A binder for this site has to cover exposed aliphatic and aromatic side chains that lie among many acidic ones, and burying a carboxylate without a partner is costly. The target is a ribbon-helix-helix domain protein from Lentilactobacillus, the antitoxin component of a toxin-antitoxin system, and the binder is a 126-residue nanobody. All structures and binding effects here are computed estimates that experiments would have to confirm.

Target sequence: MLLQETKDYIKDVLLPDRMNGYNSANDIAVEVLDDIEFFGEGDELSRPTRLARNIAANRKEFTDYVVKAFQDVEADNGSD

Starting nanobody: QVQLVESGGGLVQAGGSLRLSCAVSGRTSGIRAGGWFRQAPGKEREFVATISVLLDLTLYADSVKGRFTISRDTAKNMVFLQMNSLKIEDTALYYCAVALSFTPGRLTSAEDYDYWGQGTQVTVSS

Structure prediction before any mutation:
């Protein structure tokens, strides 16, 4: 299951930086997964390693959460 | 659109330390990674270290592992390279570079970085 820290990262860091009006929620999720594959998860106890491991172990849930959070932001912006 | 300015280079004795800084300005959202490369006279530009903006994951060239540490300060749009246990062969012009999000490529290759600074000289003497 996704950690609350991972959910907070998606809402507070990932989406504010990556929503650009051009790329889809799936594009954003794929970029994160590609970075984890490229950089590796690491083997030390640290926040970067903890997030990477949680995302890598829960790829579908991560992707679904990114899509849902993206849609929630779009719905809020669209009402304005 | 993105401007990079390196600082912190200089002359240092072997075994010493330096900390390089890279100030990133302009369009600072949508950056995938910040990295450091170096070039000694008569050699090709060499990958040193890179850090993921999304996750702060790091990757180092084998020649610098355990001696150099890349980090960043998100609030100030700064990327740093802490260089310890410096060797004469670390003498080079050090470049900061950023790769934009959604651009495919390997982040250990200079060709995959979109914006570059002008470099800061590091000279290690015996």
């Amino acid at each position: 299951m996704l950690l609350q820290e991972t959910k907070d990262y998606i809402k507070d860091v990932l989406l504010p930086d990556r929503m650009n009006g051009y790329n889809s929620a799936n594009d954003i999720a794929v970029e994160v997964l590609d970075d984890i594959e490229f950089f590796g998860e690491g083997d030390e106890l640290s926040r970067p390693t903890r997030l990477a491991r949680n995302i890598a172990a829960n790829r579908k849930e991560f992707t679904d959460y990114v899509v849902k959070a993206f849609q929630d932001v779009e719905a809020d912006n669209g009402s304005d | 659109q993105v401007q990079l300015v390196e600082s912190g280079g200089g002359l240092v004795q072997a075994g010493g330390s330096l900390r390089l800084s890279c100030a990133v300005s302009g369009r600072t959202s949508g950056i995938r990674a910040g990295g450091w490369f170096r070039q000694a006279p008569g050699k090709e530009r060499e990958f040193v270290a890179t850090i993921s903006v999304l996750l702060d994951l790091t990757l180092y060239a084998d020649s610098v592992k355990g001696r150099f540490t890349i980090s960043r300060d998100t609030a100030k749009n700064m990327v740093f390279l802490q260089m310890n246990s410096l060797k004469i062969e670390d003498t080079a012009l050090y470049y900061c570079a950023v790769a934009l999000s959604f651009t495919p490529g390997r982040l250990t290759s200079a060709e995959d970085y979109d914006y570059w600074g002008q470099g800061t000289q590091v000279t290690v003497s015996s």

Numbering runs sequentially along each chain, not by an antibody scheme. Each round makes several swaps together in the template, the best design so far. Residues belong to the nanobody unless marked as the target's.

## Round 1

I51L, S52F and L54K in CDR2, with S101Y in CDR3, give much lower predicted affinity. The variant has no reliable bound pose, so any explanation rests on the template. There, L54 lies against target L14, R18, E31 and V32, and the small S52 against target F39. A charged lysine may suit the first spot poorly, and a phenyl ring may crowd the second.

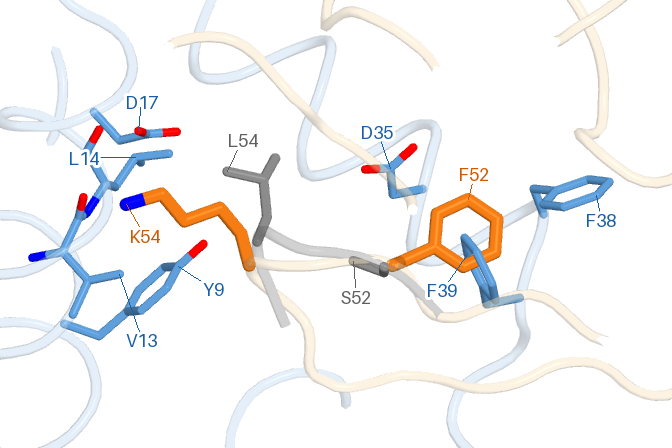
L54K and S52F, laid onto the template's pose near target Y9, L14 and F39, with old side chains gray, new ones orange and target residues blue. In every panel, a dashed line is a polar contact in that particular model; the text counts only contacts that most of the models share.

## Round 2

With I31L and R32K in CDR1, T58N and L107I, predicted affinity is lower. Position 31 loses its backbone hydrogen bond to target R18, and the salt bridge from position 32 moves from target D35 to E31. I107 keeps target F39 but gives up F38. A new backbone hydrogen bond between N58 and target D43, and extra packing by D56 and F102, apparently do not compensate.

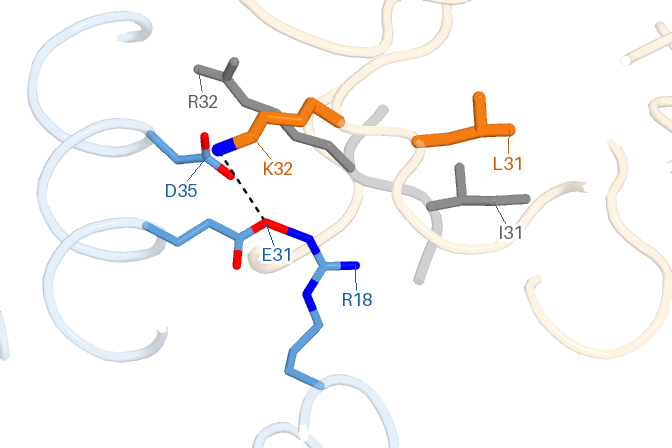
R32K and I31L beside target R18, E31 and D35.

## Round 3

Predicted affinity is much lower after L54F, L57F, L59I and T108F. F54 covers much the same surface as leucine but lacks the backbone hydrogen bond to target Y9. F57 loses target I36 and A52, I59 loses target F38, and F108 finds no lasting partner. Shape seems to matter more here than added hydrophobic bulk.

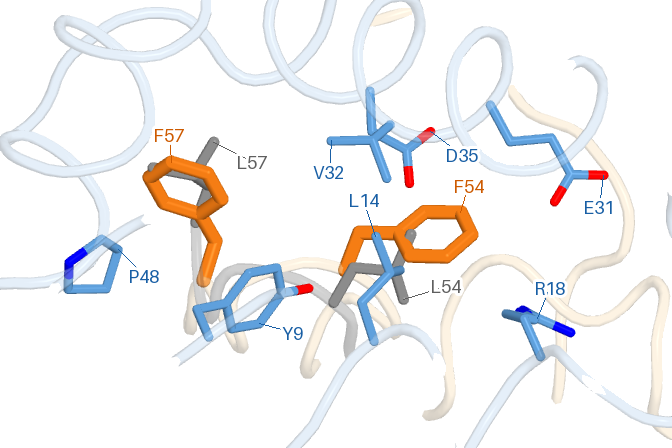
L57F and L54F with target Y9, L14, V32 and P48.

## Round 4

The swaps R32A, L54E, F102Y and L107T leave predicted affinity much lower, with no dependable pose. Alanine cannot make the salt bridge from R32 to target D35, and glutamate at 54 would bring a negative charge close to target E31. Both are plausible costs, though neither is tested alone.

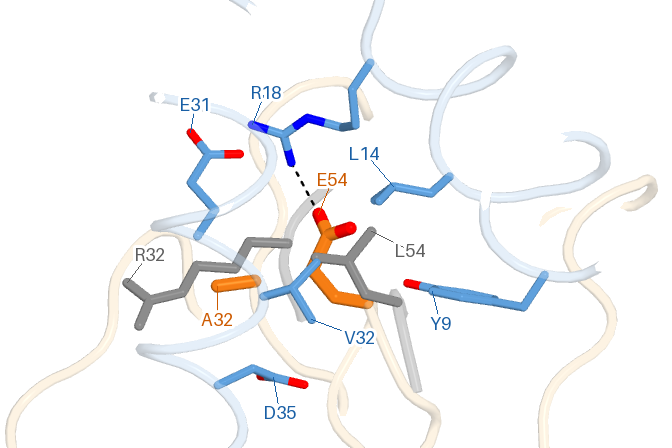
L54E and R32A near target L14, E31, V32 and D35.

## Round 5

For T50G, V53R, L57G and F102I, predicted affinity is much lower. The glycines remove side chains that rest on target F39, and L57 also reaches target I36, P48 and A52, so considerable packing is lost. R53 pairs with target D17 but sits near the like charge of target R18. The pose shifts, and I102 ends up on target F38.

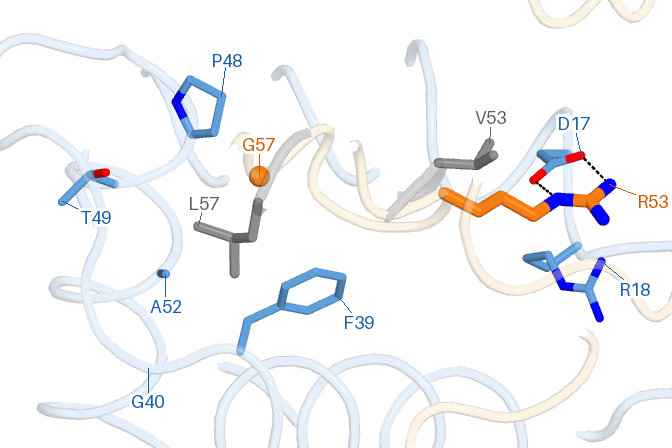
L57G and V53R with target D17, R18, F39 and P48.

## Round 6

R32K, S52A, L54G and T58A together yield much lower predicted affinity. No trustworthy pose emerges. Glycine at 54 is a reasonable suspect, since it removes the side chain that covers target L14 and V32.

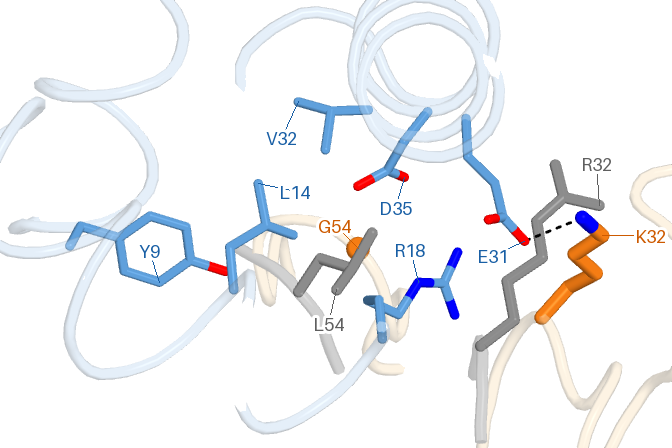
L54G and R32K near target L14, E31, V32 and D35.

## Round 7

With F102Y, G105L, L107P and D112V, all in CDR3, predicted affinity is higher, and this variant becomes the template. F102 lay against target R18, N23, D27, I28 and E31. Y102 instead lies against target D34, D35 and F38 and hydrogen bonds to both the side chain and backbone of D35. Tyrosine suits such a spot, offering a ring for packing and a hydroxyl for an acid.

P107 retains target F38 and F39, L105 grazes F38, and I31 loses its bond to target R18. V112 makes no stable contact, but the swap removes a negative charge from a binder facing an acidic target. F102Y was also in round 4, so it cannot secure a gain regardless of its company.

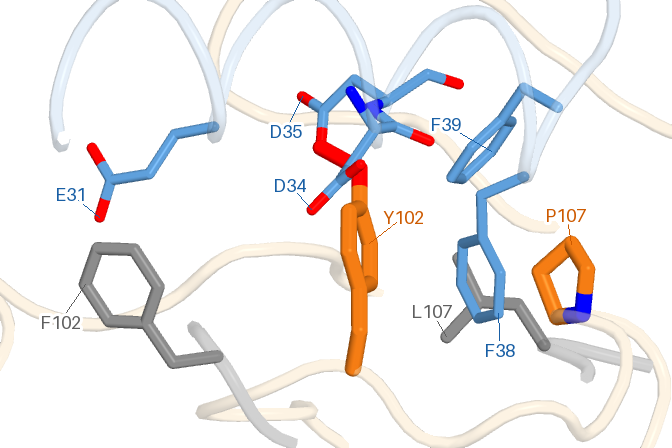
F102Y and L107P with target D34, D35, F38 and F39, the old binder laid onto the new pose.

## Round 8

L57Q, T58L, L59I and T103I bring much lower predicted affinity, and the complex cannot be placed with confidence. Glutamine would put a polar amide where L57 meets the nonpolar target residues I36, F39, P48 and A52. Isoleucine at 59 also changes the shape presented to target F39.

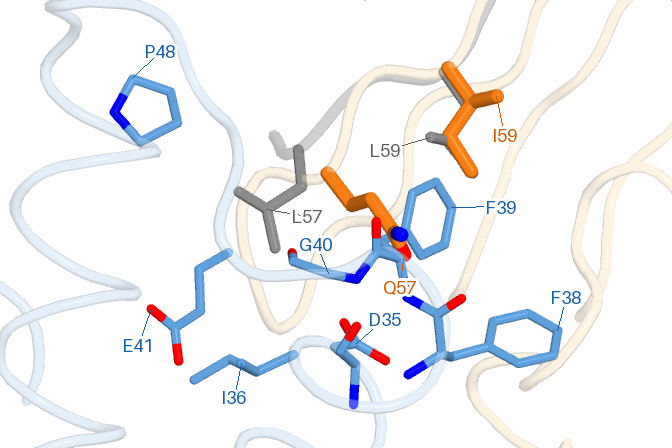
L57Q and L59I, laid onto the template's pose near target I36, F39 and P48.

## Round 9

Predicted affinity ends up much lower with A33R, Y102N, R106F and P107I. R33 gains a salt bridge to target D35, but the packing of A33 on target F39 goes. N102 rests only on target E31, without tyrosine's ring contacts or hydrogen bonds, which may be the larger loss. Contacts at 106 and 107 change little.

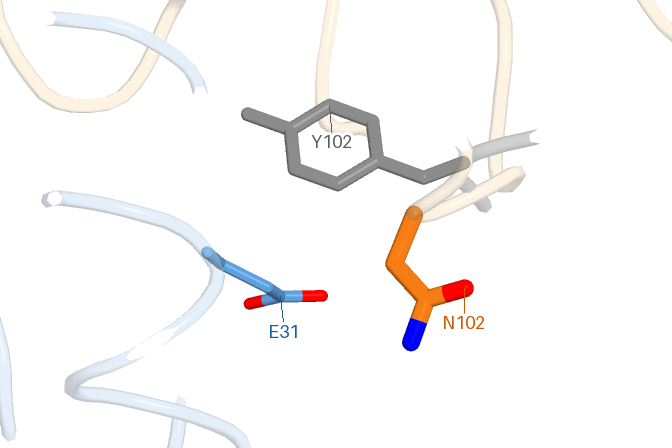
Y102N beside target E31, the old binder laid onto the new pose.

## Round 10

Combining A33L, L57I, Y102F and P107F gives much lower predicted affinity and no credible pose. In the template, A33, L57 and P107 all touch target F39, so larger or differently branched side chains may crowd that ring. Phenylalanine at 102 also lacks the hydroxyl.

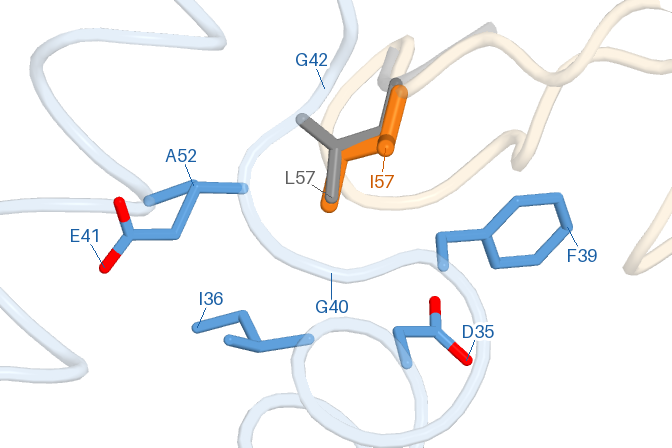
L57I near target I36, F39 and A52.

## Round 11

After I51Y, L59V, Y102L and T103L, predicted affinity is lower. L102 still covers target D35 and F38, but without the hydrogen bonds. The shorter V59 only brushes target F39, and T50 loses its contact with that ring. Y51 and L103 stay peripheral and appear to give little back.

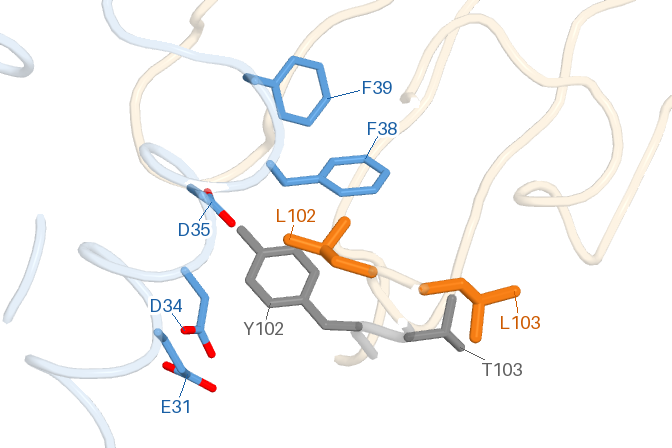
Y102L and T103L with target D34, D35 and F38.

## Round 12

A33Q, L54A, D56N and L59E result in much lower predicted affinity. A54 keeps the backbone hydrogen bond to target Y9 but loses the packing against target R18, E31, V32 and D35, which suggests that the leucine side chain matters in its own right. Q33 has only slight contact with target F39, and E59 sets a charge against that ring.

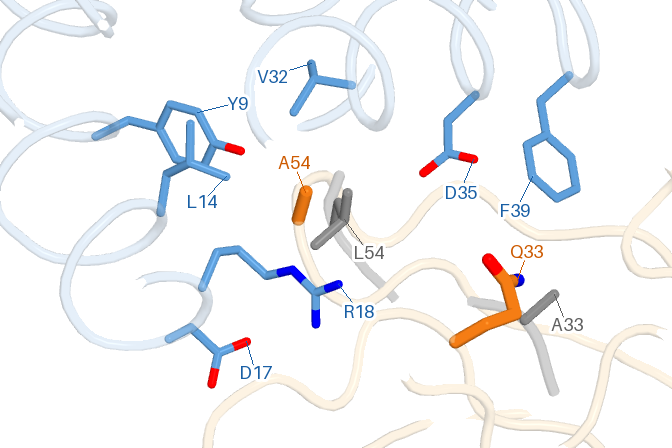
L54A and A33Q with target Y9, R18, V32 and F39.

## Round 13

Predicted affinity is lower for R32K, D56G, L57N and Y102F. N57 hydrogen bonds to target T49 but gives up target I36 and A52. F102 keeps the ring packing and loses the hydrogen bonds to target D35, while K32 pairs with target E31 instead of D35. The new polar contacts seem a poor exchange for those lost.

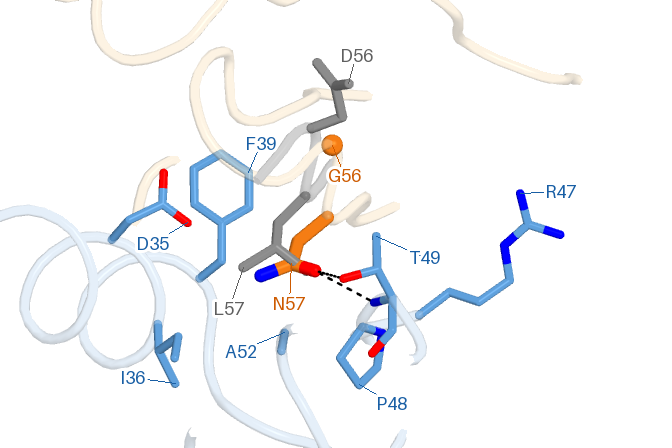
L57N and D56G with target I36, P48, T49 and A52.

## Round 14

With S52G, L54I, D56Q and V112L, predicted affinity comes out lower. G52 has little contact left with target F39. I54 holds most of leucine's partners but loses target E31, and L112 gains packing on target F38. These modest changes do not point to a single cause.

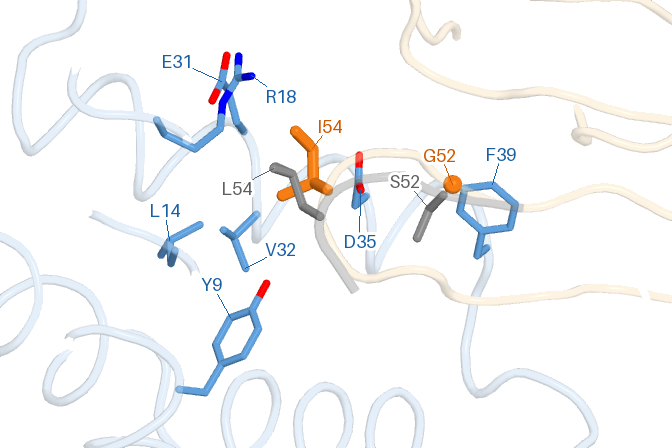
L54I and S52G near target R18, E31, V32 and F39.

## Round 15

G30H, L54F, Y102N and V112F leave predicted affinity lower. The pose shifts, with F54 reaching target Y9, V32, I36 and I55 while the nanobody's L55 loses target V32 and I36. The larger ring may be displacing its neighbor. N102 merely grazes target E31, and H30 and F112 add little.

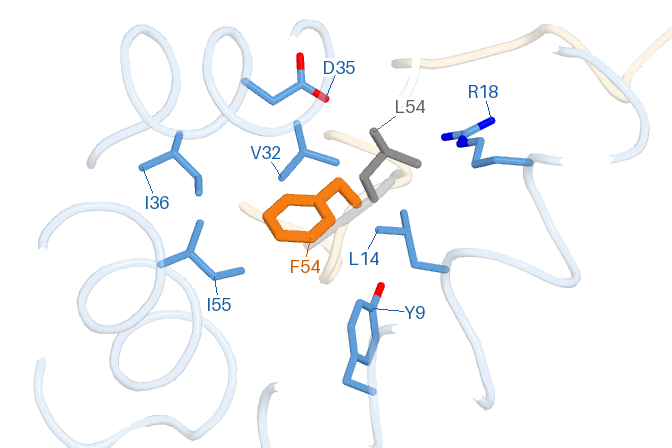
L54F among target Y9, V32, I36 and I55.

## Round 16

For R32K, D56G, T103S and P104R, predicted affinity is higher, and all four swaps carry forward into the template. K32 bridges to target E31 in place of D35. L55 gains a backbone hydrogen bond to target D35 and Y102 gains packing on target E31, while L54 loses its bond to target Y9.

G56, S103 and R104 hardly touch the target, so their contacts do not explain the gain. Removing an aspartate and adding an arginine may help through overall charge. Round 13 shares R32K and D56G, so the contrast lies in keeping L57 and Y102, adding S103 and R104, or both.

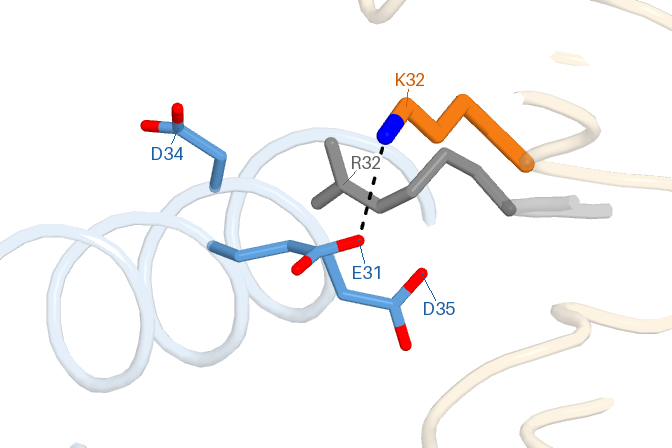
R32K beside target E31, D34 and D35.

## Round 17

I51V, L57I, S103D and L105P produce much lower predicted affinity. I57 keeps target I36 and F39 but trades target P48 and A52 for E41, suggesting that isoleucine's branching fits this hollow less well. D103 adds negative charge without a lasting contact. L54 also loses target D35, and Y102 exchanges target E31 for F39.

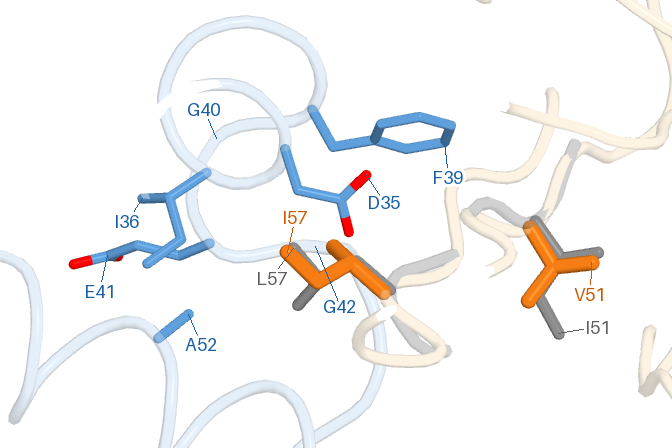
L57I and I51V with target I36, F39, E41 and A52.

## Round 18

With L55M, L57F, L59Y and S101T, predicted affinity is much lower. M55 keeps the backbone bond to target D35 but loses packing on target V32 and D35, and F57 loses target P48. Y59 adds a hydrogen bond to the backbone of target F39, yet T50 loses that residue and framework K65 loses its salt bridge to target D43. The larger rings may disturb the fit.

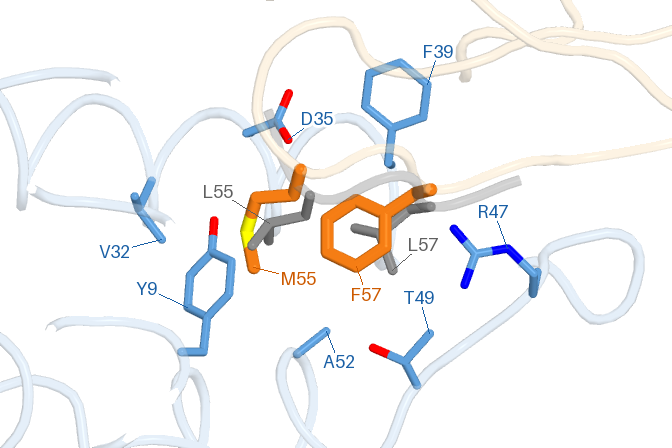
L57F and L55M with target Y9, V32, D35, F39 and A52.

## What the predictions favor

The best design is the round 16 template, which carries R32K, D56G, F102Y, T103S, P104R, G105L, L107P and D112V. Its modelled interface is confident, and its predicted affinity is much higher than that of the start.

Final nanobody: QVQLVESGGGLVQAGGSLRLSCAVSGRTSGIKAGGWFRQAPGKEREFVATISVLLGLTLYADSVKGRFTISRDTAKNMVFLQMNSLKIEDTALYYCAVALSYSRLRPTSAEVYDYWGQGTQVTVSS

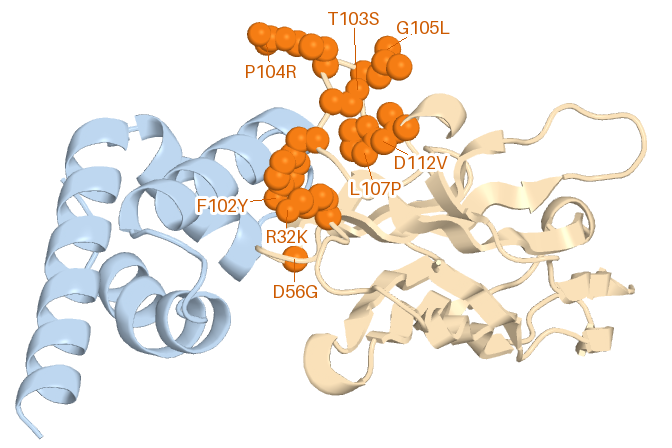
The final complex, with the target pale blue, the nanobody pale orange and side chains that differ from the start as orange spheres.

No swap was tested alone, so these preferences are inferred from combinations. The predictions favor a leucine-rich CDR2: L54 against target R18, E31, V32 and D35, L55 against target Y9, V32 and I36, and L57 against target I36, F39, P48 and A52. Every variant that replaces L54 or L57 has lower predicted affinity, even with isoleucine or phenylalanine.

Target F39 is best surrounded by the compact A33, T50 and S52, together with L59 and P107. At 102, the models favor tyrosine, which covers target F38 and hydrogen bonds to target D35. Positive side chains fit the acidic rim, with K32 at target E31 and K65 at target D43, and both improving rounds remove an aspartate.

The changes to avoid are charged, polar or very small residues in place of the CDR2 leucines, extra bulk around target F39, and new hydrogen bonds or salt bridges that come at the expense of hydrophobic packing.